# Reading an antibody interface on an HPt domain

We begin with an antibody Fv that rests mainly on its target's helices, with the VH loops making most of the contact. The target is an HPt domain-containing protein from Rhodoblastus.

Starting design: VH: EVQLVESGGDLVKPGGSLKLSCAASRFNFSFSIMSWVRQTPDKRLEWVATIYLDLFLTYYPDSVKGRFTISRDNAKNTLYLQMSSLRSEDTAMYYCARRRLSALAYWGQGTSVTVSS VL: DVVMTQTPLSLPVSLGDQASISCRSSQSLLDSNGNTNLHWYLQKPGQSPKVLMYKVSNRFSGVSDRFSGSGSGTDFTLKISRVEAEDLGVYFCSQYTQGRYTFGAGTKLELK

Target sequence: MSLAHDEQNRSAPSCPIDLVHLSRQTMGDRALEHEVLALFERQASHIGGKLTTLETGADHVVRADLAHKLKGSARAVGAFAVAKAAENYEHSARAGLMRAMDSRQLQEALAEALGALRELNG

Predicted complex (target, then binder):
Amino acid sequence: MSLAHDEQNRSAPSCPIDLVHLSRQTMGDRALEHEVLALFERQASHIGGKLTTLETGADHVVRADLAHKLKGSARAVGAFAVAKAAENYEHSARAGLMRAMDSRQLQEALAEALGALRELNG
Amino acid sequence: EVQLVESGGDLVKPGGSLKLSCAASRFNFSFSIMSWVRQTPDKRLEWVATIYLDLFLTYYPDSVKGRFTISRDNAKNTLYLQMSSLRSEDTAMYYCARRRLSALAYWGQGTSVTVSS
Amino acid sequence: DVVMTQTPLSLPVSLGDQASISCRSSQSLLDSNGNTNLHWYLQKPGQSPKVLMYKVSNRFSGVSDRFSGSGSGTDFTLKISRVEAEDLGVYFCSQYTQGRYTFGAGTKLELK
């Protein structure tokens, strides 16, 4: 789809939140943008916290389901690096084949998104 | 805005141990990837440790692996570096740093460690 | 480890000069996400290092537009269009790859 190609082109890997995407999703409503970002911050912090404290092994379904939720929330606000990392994490978790790289990449994306949001909100 | 204040640097003898602290404020410490970097007397910079959000996801160069341990206490907004089996080549100014956009974007003022007989 | 080689190690200038600092890495710094994780830092006399440029060409907040970064793969350049006294100090390039950082040896920008 041409739109997905455009989003990847505008969503440079160095940008934690695609603000053009967010503005489109909220029809340019600044108050709604702040609310959606605040919701994502809470959800991503909650899910990120759980994923970093869960024991390995028999919890792969729980990890996959949490990553799936994070993926959806991230796509909605334009946090495409988080969404991509969460998708990879979900895929590996469902296969029972978690790799250190999947966790590292997810934690890097989360740190950028949540760190940036806290700085923007003051 | 971001504030990082290192402490705990001291004069120690070879073979000794020292624990450095970095007090962090004015950012989301719990969801920040943090590093220690040292500057040796010849002014070269050497990265010495990184800790991710997972307390066990840590990285070290070979020069300090097995002797240094990075840790964090998110409830206290504090980063630590436990150094043991210290050598004269560990003499340096030690900085904590916060990662942004893969760069070490914010640095503290440093704490001085001297390893000398 | 990725080795970073800076040239020159010392760069004497007059105020108002253009300055150019080179950094070469022992392997490509392009990662699987399309980022080139080459960064520049300035350490002014008596201060800690401060980030100047990130991911090759992006200025960090508050950095003068007299600074520009360029390059790709293994070869990178930092340029200062007109050197001012506040620009004097030691410039470091660094790379990030898979959780690890390495730095160049530094380039001291100093008055002739």

Nothing here is measured in the laboratory; every structure and binding effect is a computational prediction. Numbering is sequential along each chain. Antibody residues carry VH or VL, and all others are the target's.

In CDR-H1, VH F31 lies against S45, G48 and L114. CDR-H2 gathers around R104, Q107 and E108. In CDR-H3, VH R98, VH R99 and VH R100 form salt bridges along an acidic stretch: E108, E112 and E119. We compare each design with the running best.

## VH F31D

Our first substitution, VH F31D, gives a large predicted loss. The ring covers S45, G48 and L114, whereas the aspartate design cannot be placed reliably. A small, charged side chain probably suits this uncharged patch poorly.

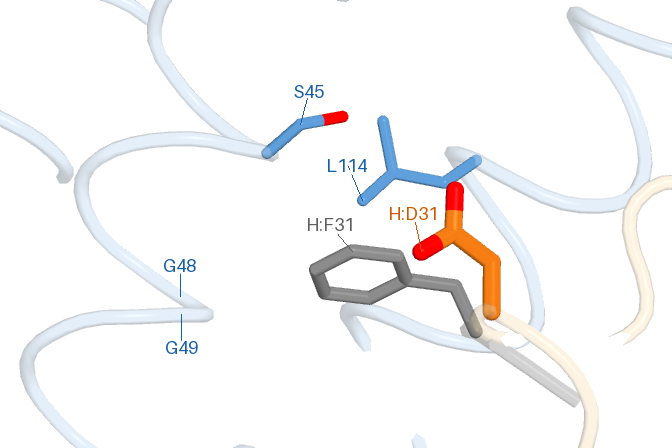
VH F31D overlaid on the earlier pose, with the old side chain gray, the new one orange, and target S45, G48, G49 and L114 blue. In every panel, a dashed line is a polar contact in that particular model; only those that persist from model to model count as bonds in the text.

## VH L57D

VH L57D is computed to be favorable. This CDR-H2 leucine leans on R104; aspartate instead hydrogen-bonds to Q107, whose amide is a natural partner for a carboxylate. The pose also shifts, and VH Y59 stops packing against R104, so the bond may be only part of the explanation. We carry this substitution forward.

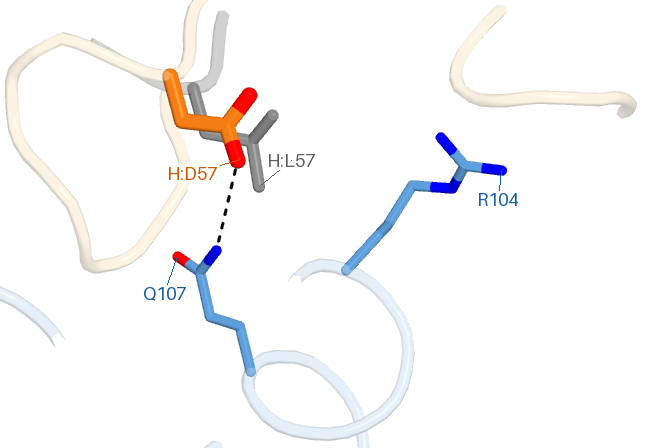
VH L57D beside target R104 and Q107.

## VH R98N + VL Y96L

With VH R98N + VL Y96L comes a large predicted loss. The arginine bonds to E119 and the G115 backbone, while the CDR-L3 tyrosine hydrogen-bonds to E108. With both charge and hydroxyl removed, no dependable pose emerges, and we cannot apportion the blame.

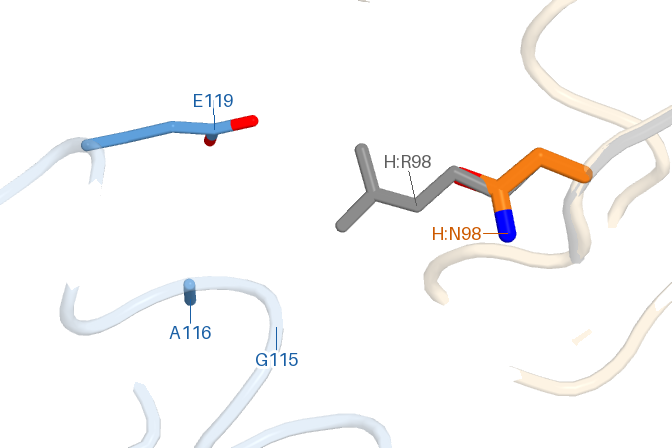
VH R98N overlaid on the earlier pose, near target G115 and E119.

## VH F31D with VH D57 present

Repeated on the running best, VH F31D is computed to be strongly unfavorable. Again it removes the ring lying on S45, G48 and L114, and again the placement becomes uncertain.

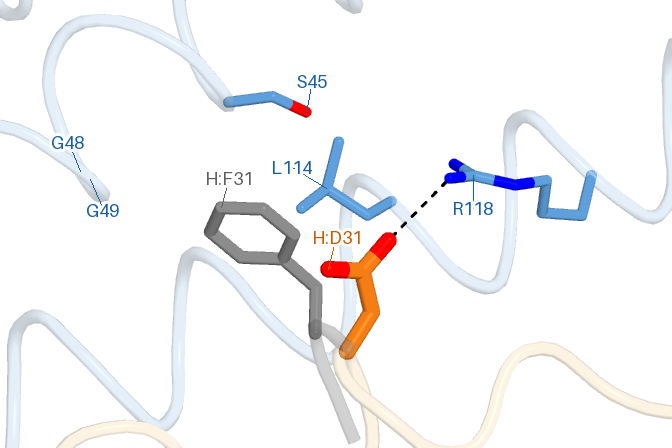
VH F31D among target S45, G48, L114 and R118.

## VH Y52R + VH L53V

Next, VH Y52R + VH L53V brings a large predicted loss. In CDR-H2, the tyrosine nestles among R104, Q107 and E108, hydrogen-bonding to the last, while the leucine holds Q107 through packing and a backbone bond. The new contacts are unresolved. Arginine may repel R104, or valine may be too short.

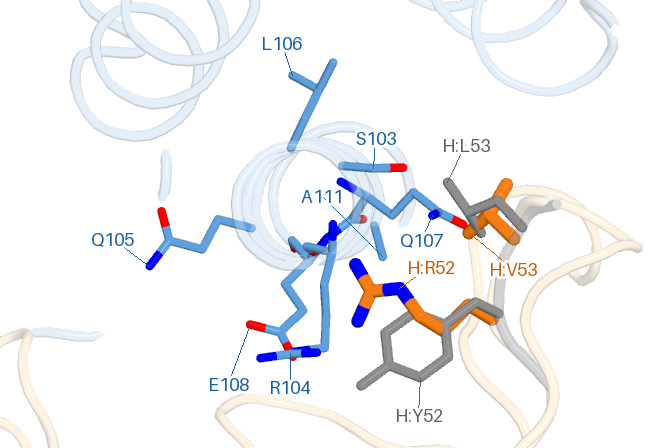
VH Y52R + VH L53V overlaid on the earlier pose, near target R104, Q107 and E108.

## VH D54N + VL G99Q

VH D54N + VL G99Q brings a large predicted gain. The CDR-H2 asparagine keeps the backbone bond to Q107 and adds a hydrogen bond to the T52 backbone, plausibly because an amide can donate where aspartate cannot. In CDR-L3, glutamine reaches R104, where glycine has no lasting contact. VH Y59 settles back against R104, although VL Y96 loses its bond to E108. Both substitutions join the running best.

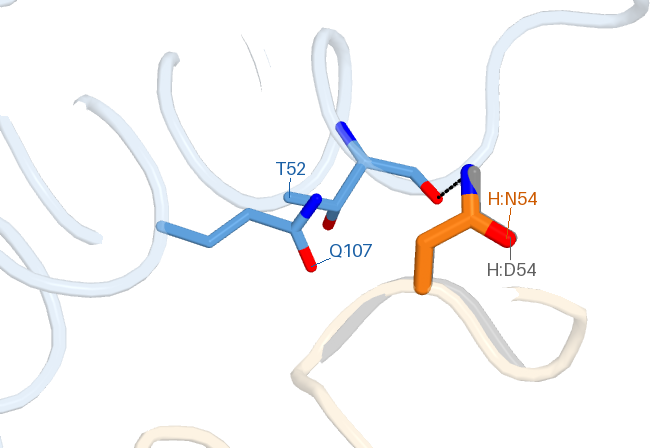
VH D54N with target T52 and Q107.

## VH F31H

For VH F31H, the result is a predicted loss. Histidine still meets S45 and L114 but gives up G48, and VH L53 loses contact with T52. A smaller, more polar ring seems to cover this patch less well.

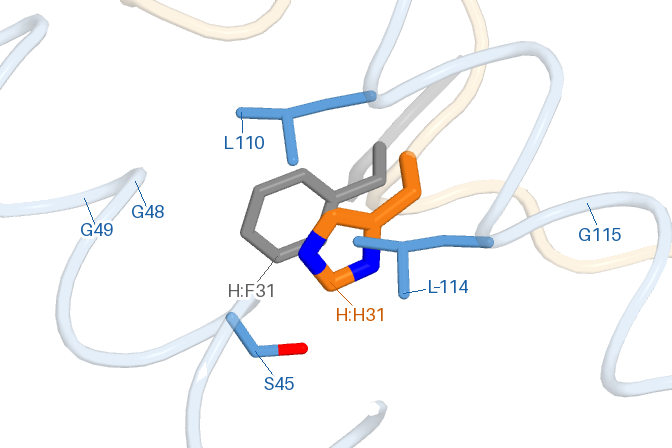
VH F31H facing target S45, G48 and L114.

## VH L53M + VL Y54N

The pair VH L53M + VL Y54N is computed to be unfavorable. Methionine keeps leucine's contacts with T52 and Q107 and extends to L110 and A111. Meanwhile, replacing the VL framework tyrosine removes its contact with P13. That loss may outweigh the added packing, or flexible methionine may carry its own cost.

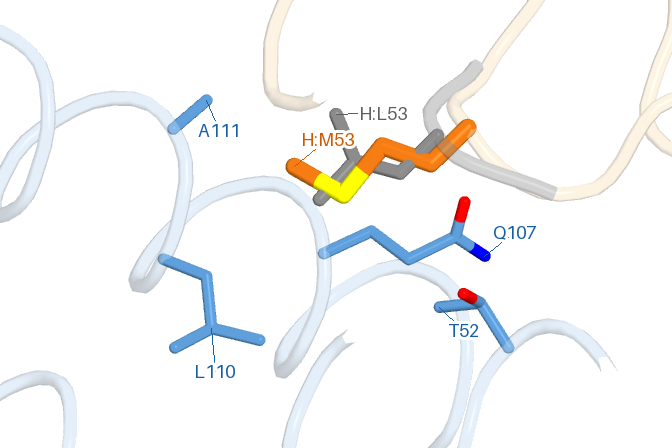
VH L53M beside target T52, Q107, L110 and A111.

## VH D57G + VH R98D

A large predicted loss follows VH D57G + VH R98D. Glycine removes the side chain bonded to Q107. The arginine now only grazes G115 and E119, but aspartate would bring negative charge toward that acidic stretch. Without a trustworthy pose, both explanations remain tentative.

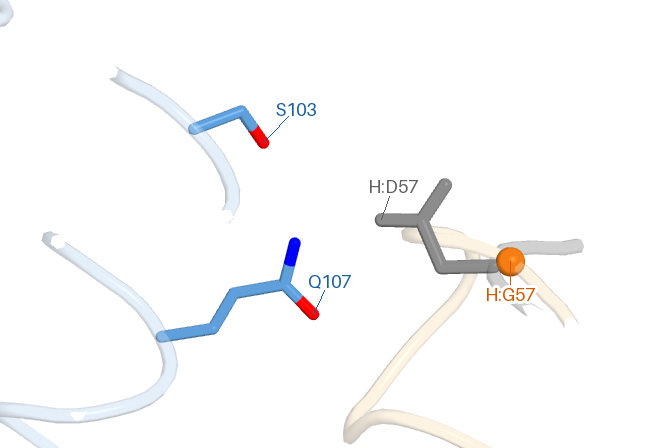
VH D57G overlaid on the earlier pose, near target S103 and Q107.

## VH N54Y

On its own, VH N54Y is computed to be strongly unfavorable. Tyrosine lies against L51, T52 and Q107 and keeps the backbone bond to Q107. However, the bond to the T52 backbone disappears, as does VH L53's contact with T52. A compact polar fit apparently matters more here than bulk.

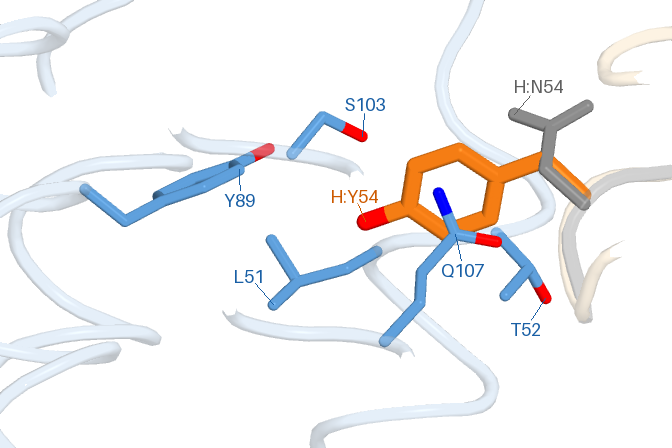
VH N54Y among target L51, T52 and Q107.

## VH D57G + VH R100V

Combining VH D57G + VH R100V produces a large predicted loss. Glycine cannot offer aspartate's bond to Q107, nor valine arginine's salt bridges to E112 and E119. No reliable arrangement is found, and either substitution could be responsible.

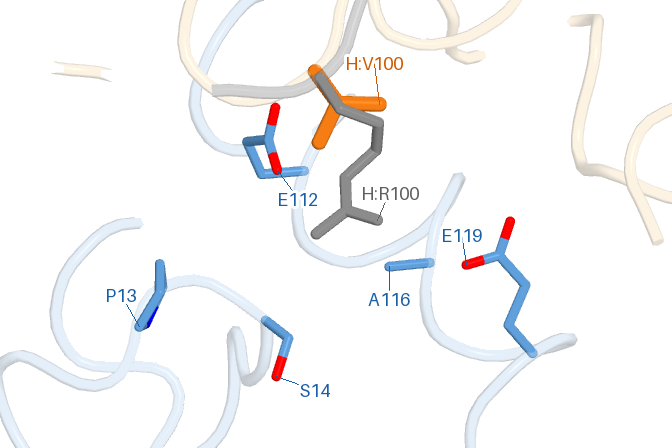
VH R100V overlaid on the earlier pose, near target S14, E112 and E119.

## VH R98T

VH R98T alone gives a large predicted loss. Arginine merely brushes G115 and E119, and threonine makes no persistent contact. But look along the loop: VH R100 loses its salt bridge to E112, and VH L101 its packing there. We can infer that VH R98 helps position CDR-H3. A new contact between VH F31 and L110 does not compensate.

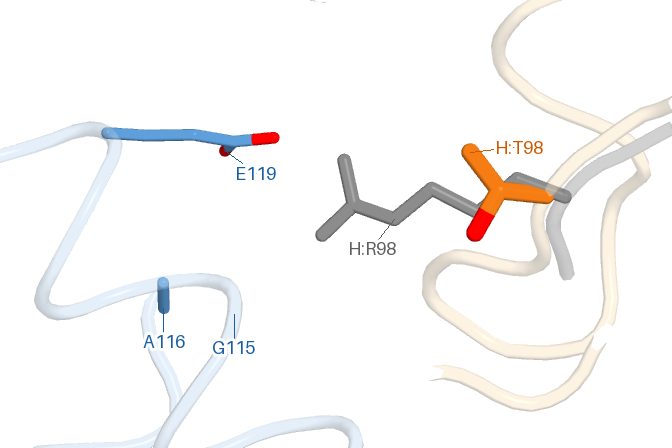
VH R98T near target G115, A116 and E119.

## VH F31A + VH R99H

Together, VH F31A + VH R99H are computed to be unfavorable. Alanine retains only L114 from the ring's patch, histidine loses arginine's salt bridge to E108, and VH L53 slips off T52. Reduced coverage and reduced charge could both contribute.

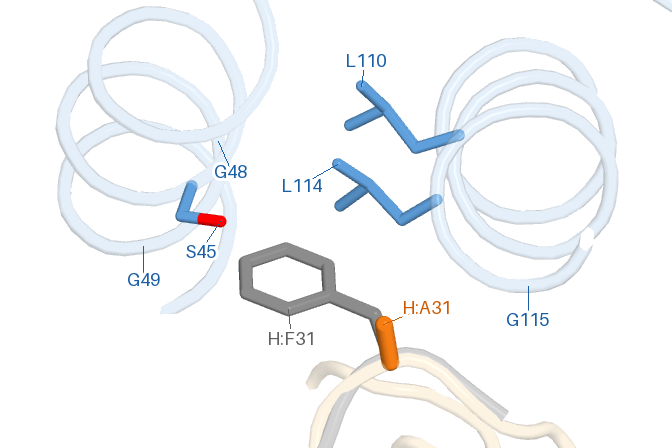
VH F31A facing target S45, G48 and L114.

## VL Q99G

The reversal VL Q99G yields a predicted loss. Glycine scarcely reaches R104, against which glutamine rests. VL Y96 recovers its bond to E108, but VH R100 loses its bridge to E119. Because VH N54 stays in place, this design suggests that the glutamine makes a contribution of its own.

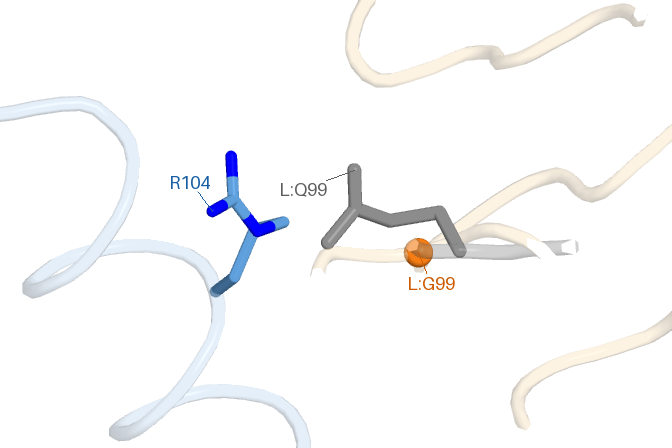
VL Q99G beside target R104.

## VH I33L + VH R98N

VH I33L + VH R98N is computed to be strongly unfavorable. The CDR-H1 isoleucine sits against E108 and A111, and the arginine skims G115 and E119; their replacements cannot be located with confidence. Losing VH R98 may be explanation enough, so leucine's own effect stays unknown.

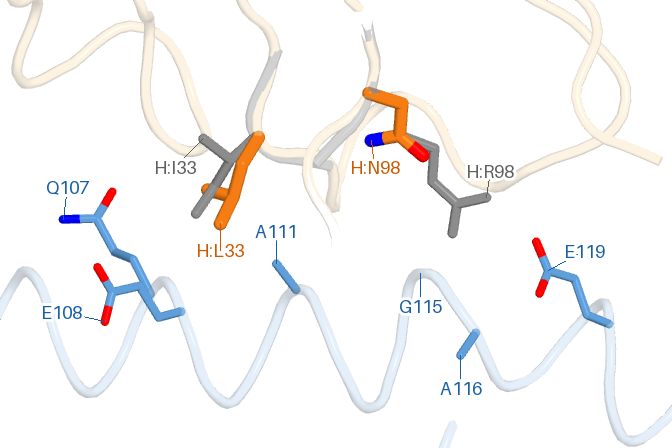
VH I33L + VH R98N overlaid on the earlier pose, near target E108, A111, G115 and E119.

## VH S30R + VH S102Y

With VH S30R + VH S102Y we see a predicted gain. Neither serine engages the target steadily. Arginine in CDR-H1 now hydrogen-bonds to T52, while tyrosine in CDR-H3 both lies against E108 and hydrogen-bonds to it. The longer side chains seem to span gaps that serine cannot, though we cannot credit either separately. Both are carried forward.

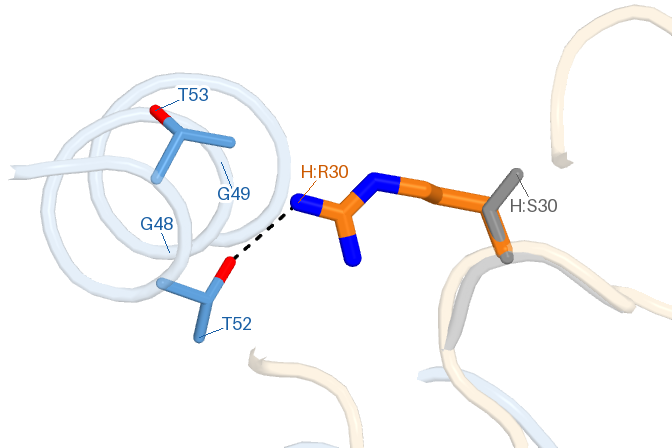
VH S30R near target G48, G49, T52 and T53.

## VL Q99E

VL Q99E leaves the prediction essentially unchanged. Glutamate keeps the packing against R104 and adds a salt bridge. Elsewhere, VH N28 leaves R118 and VH R98 loses a bridge to E119, which may cancel the benefit. The running best keeps glutamine.

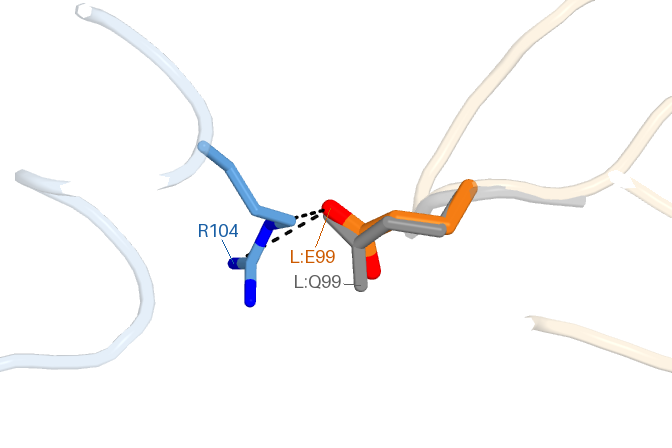
VL Q99E beside target R104.

## VH S30R + VH D54N + VH L57D + VH S102Y + VL G99Q

These five substitutions make up the best design overall, a large predicted gain over the start with a confidently modelled interface.

Final design: VH: EVQLVESGGDLVKPGGSLKLSCAASRFNFRFSIMSWVRQTPDKRLEWVATIYLNLFDTYYPDSVKGRFTISRDNAKNTLYLQMSSLRSEDTAMYYCARRRLYALAYWGQGTSVTVSS VL: DVVMTQTPLSLPVSLGDQASISCRSSQSLLDSNGNTNLHWYLQKPGQSPKVLMYKVSNRFSGVSDRFSGSGSGTDFTLKISRVEAEDLGVYFCSQYTQQRYTFGAGTKLELK

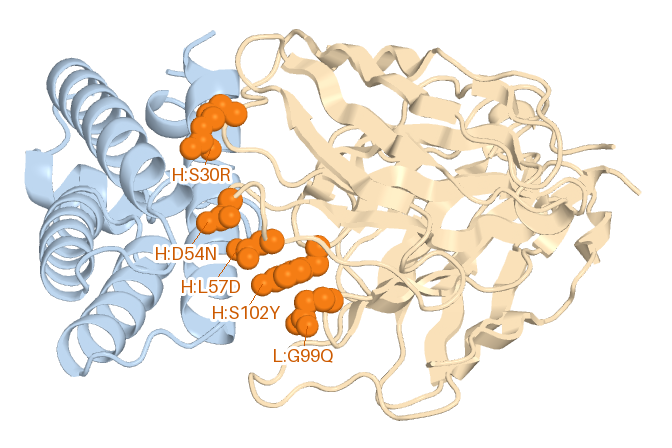
The final complex, with the target pale blue, the binder pale orange and side chains that differ from the start as orange spheres.

So what does this target want? Along its acidic stretch, the predictions favor arginines at VH 98, VH 99 and VH 100, with the clearest evidence for VH R98. Over S45, G48 and L114, they favor phenylalanine at VH 31.

Around T52 and Q107, they favor compact hydrogen-bonding side chains, VH N54 and VH D57, beside the packing of VH Y52 and VH L53. Against R104, glutamine or glutamate serves at VL 99. The long side chains of VH R30 and VH Y102, reaching T52 and E108, are favored as a pair.

The predictions argue against making VH 31 smaller and more polar, putting a bulky ring at VH 54, or stripping positive charge from CDR-H3, even where an arginine appears to make little direct contact.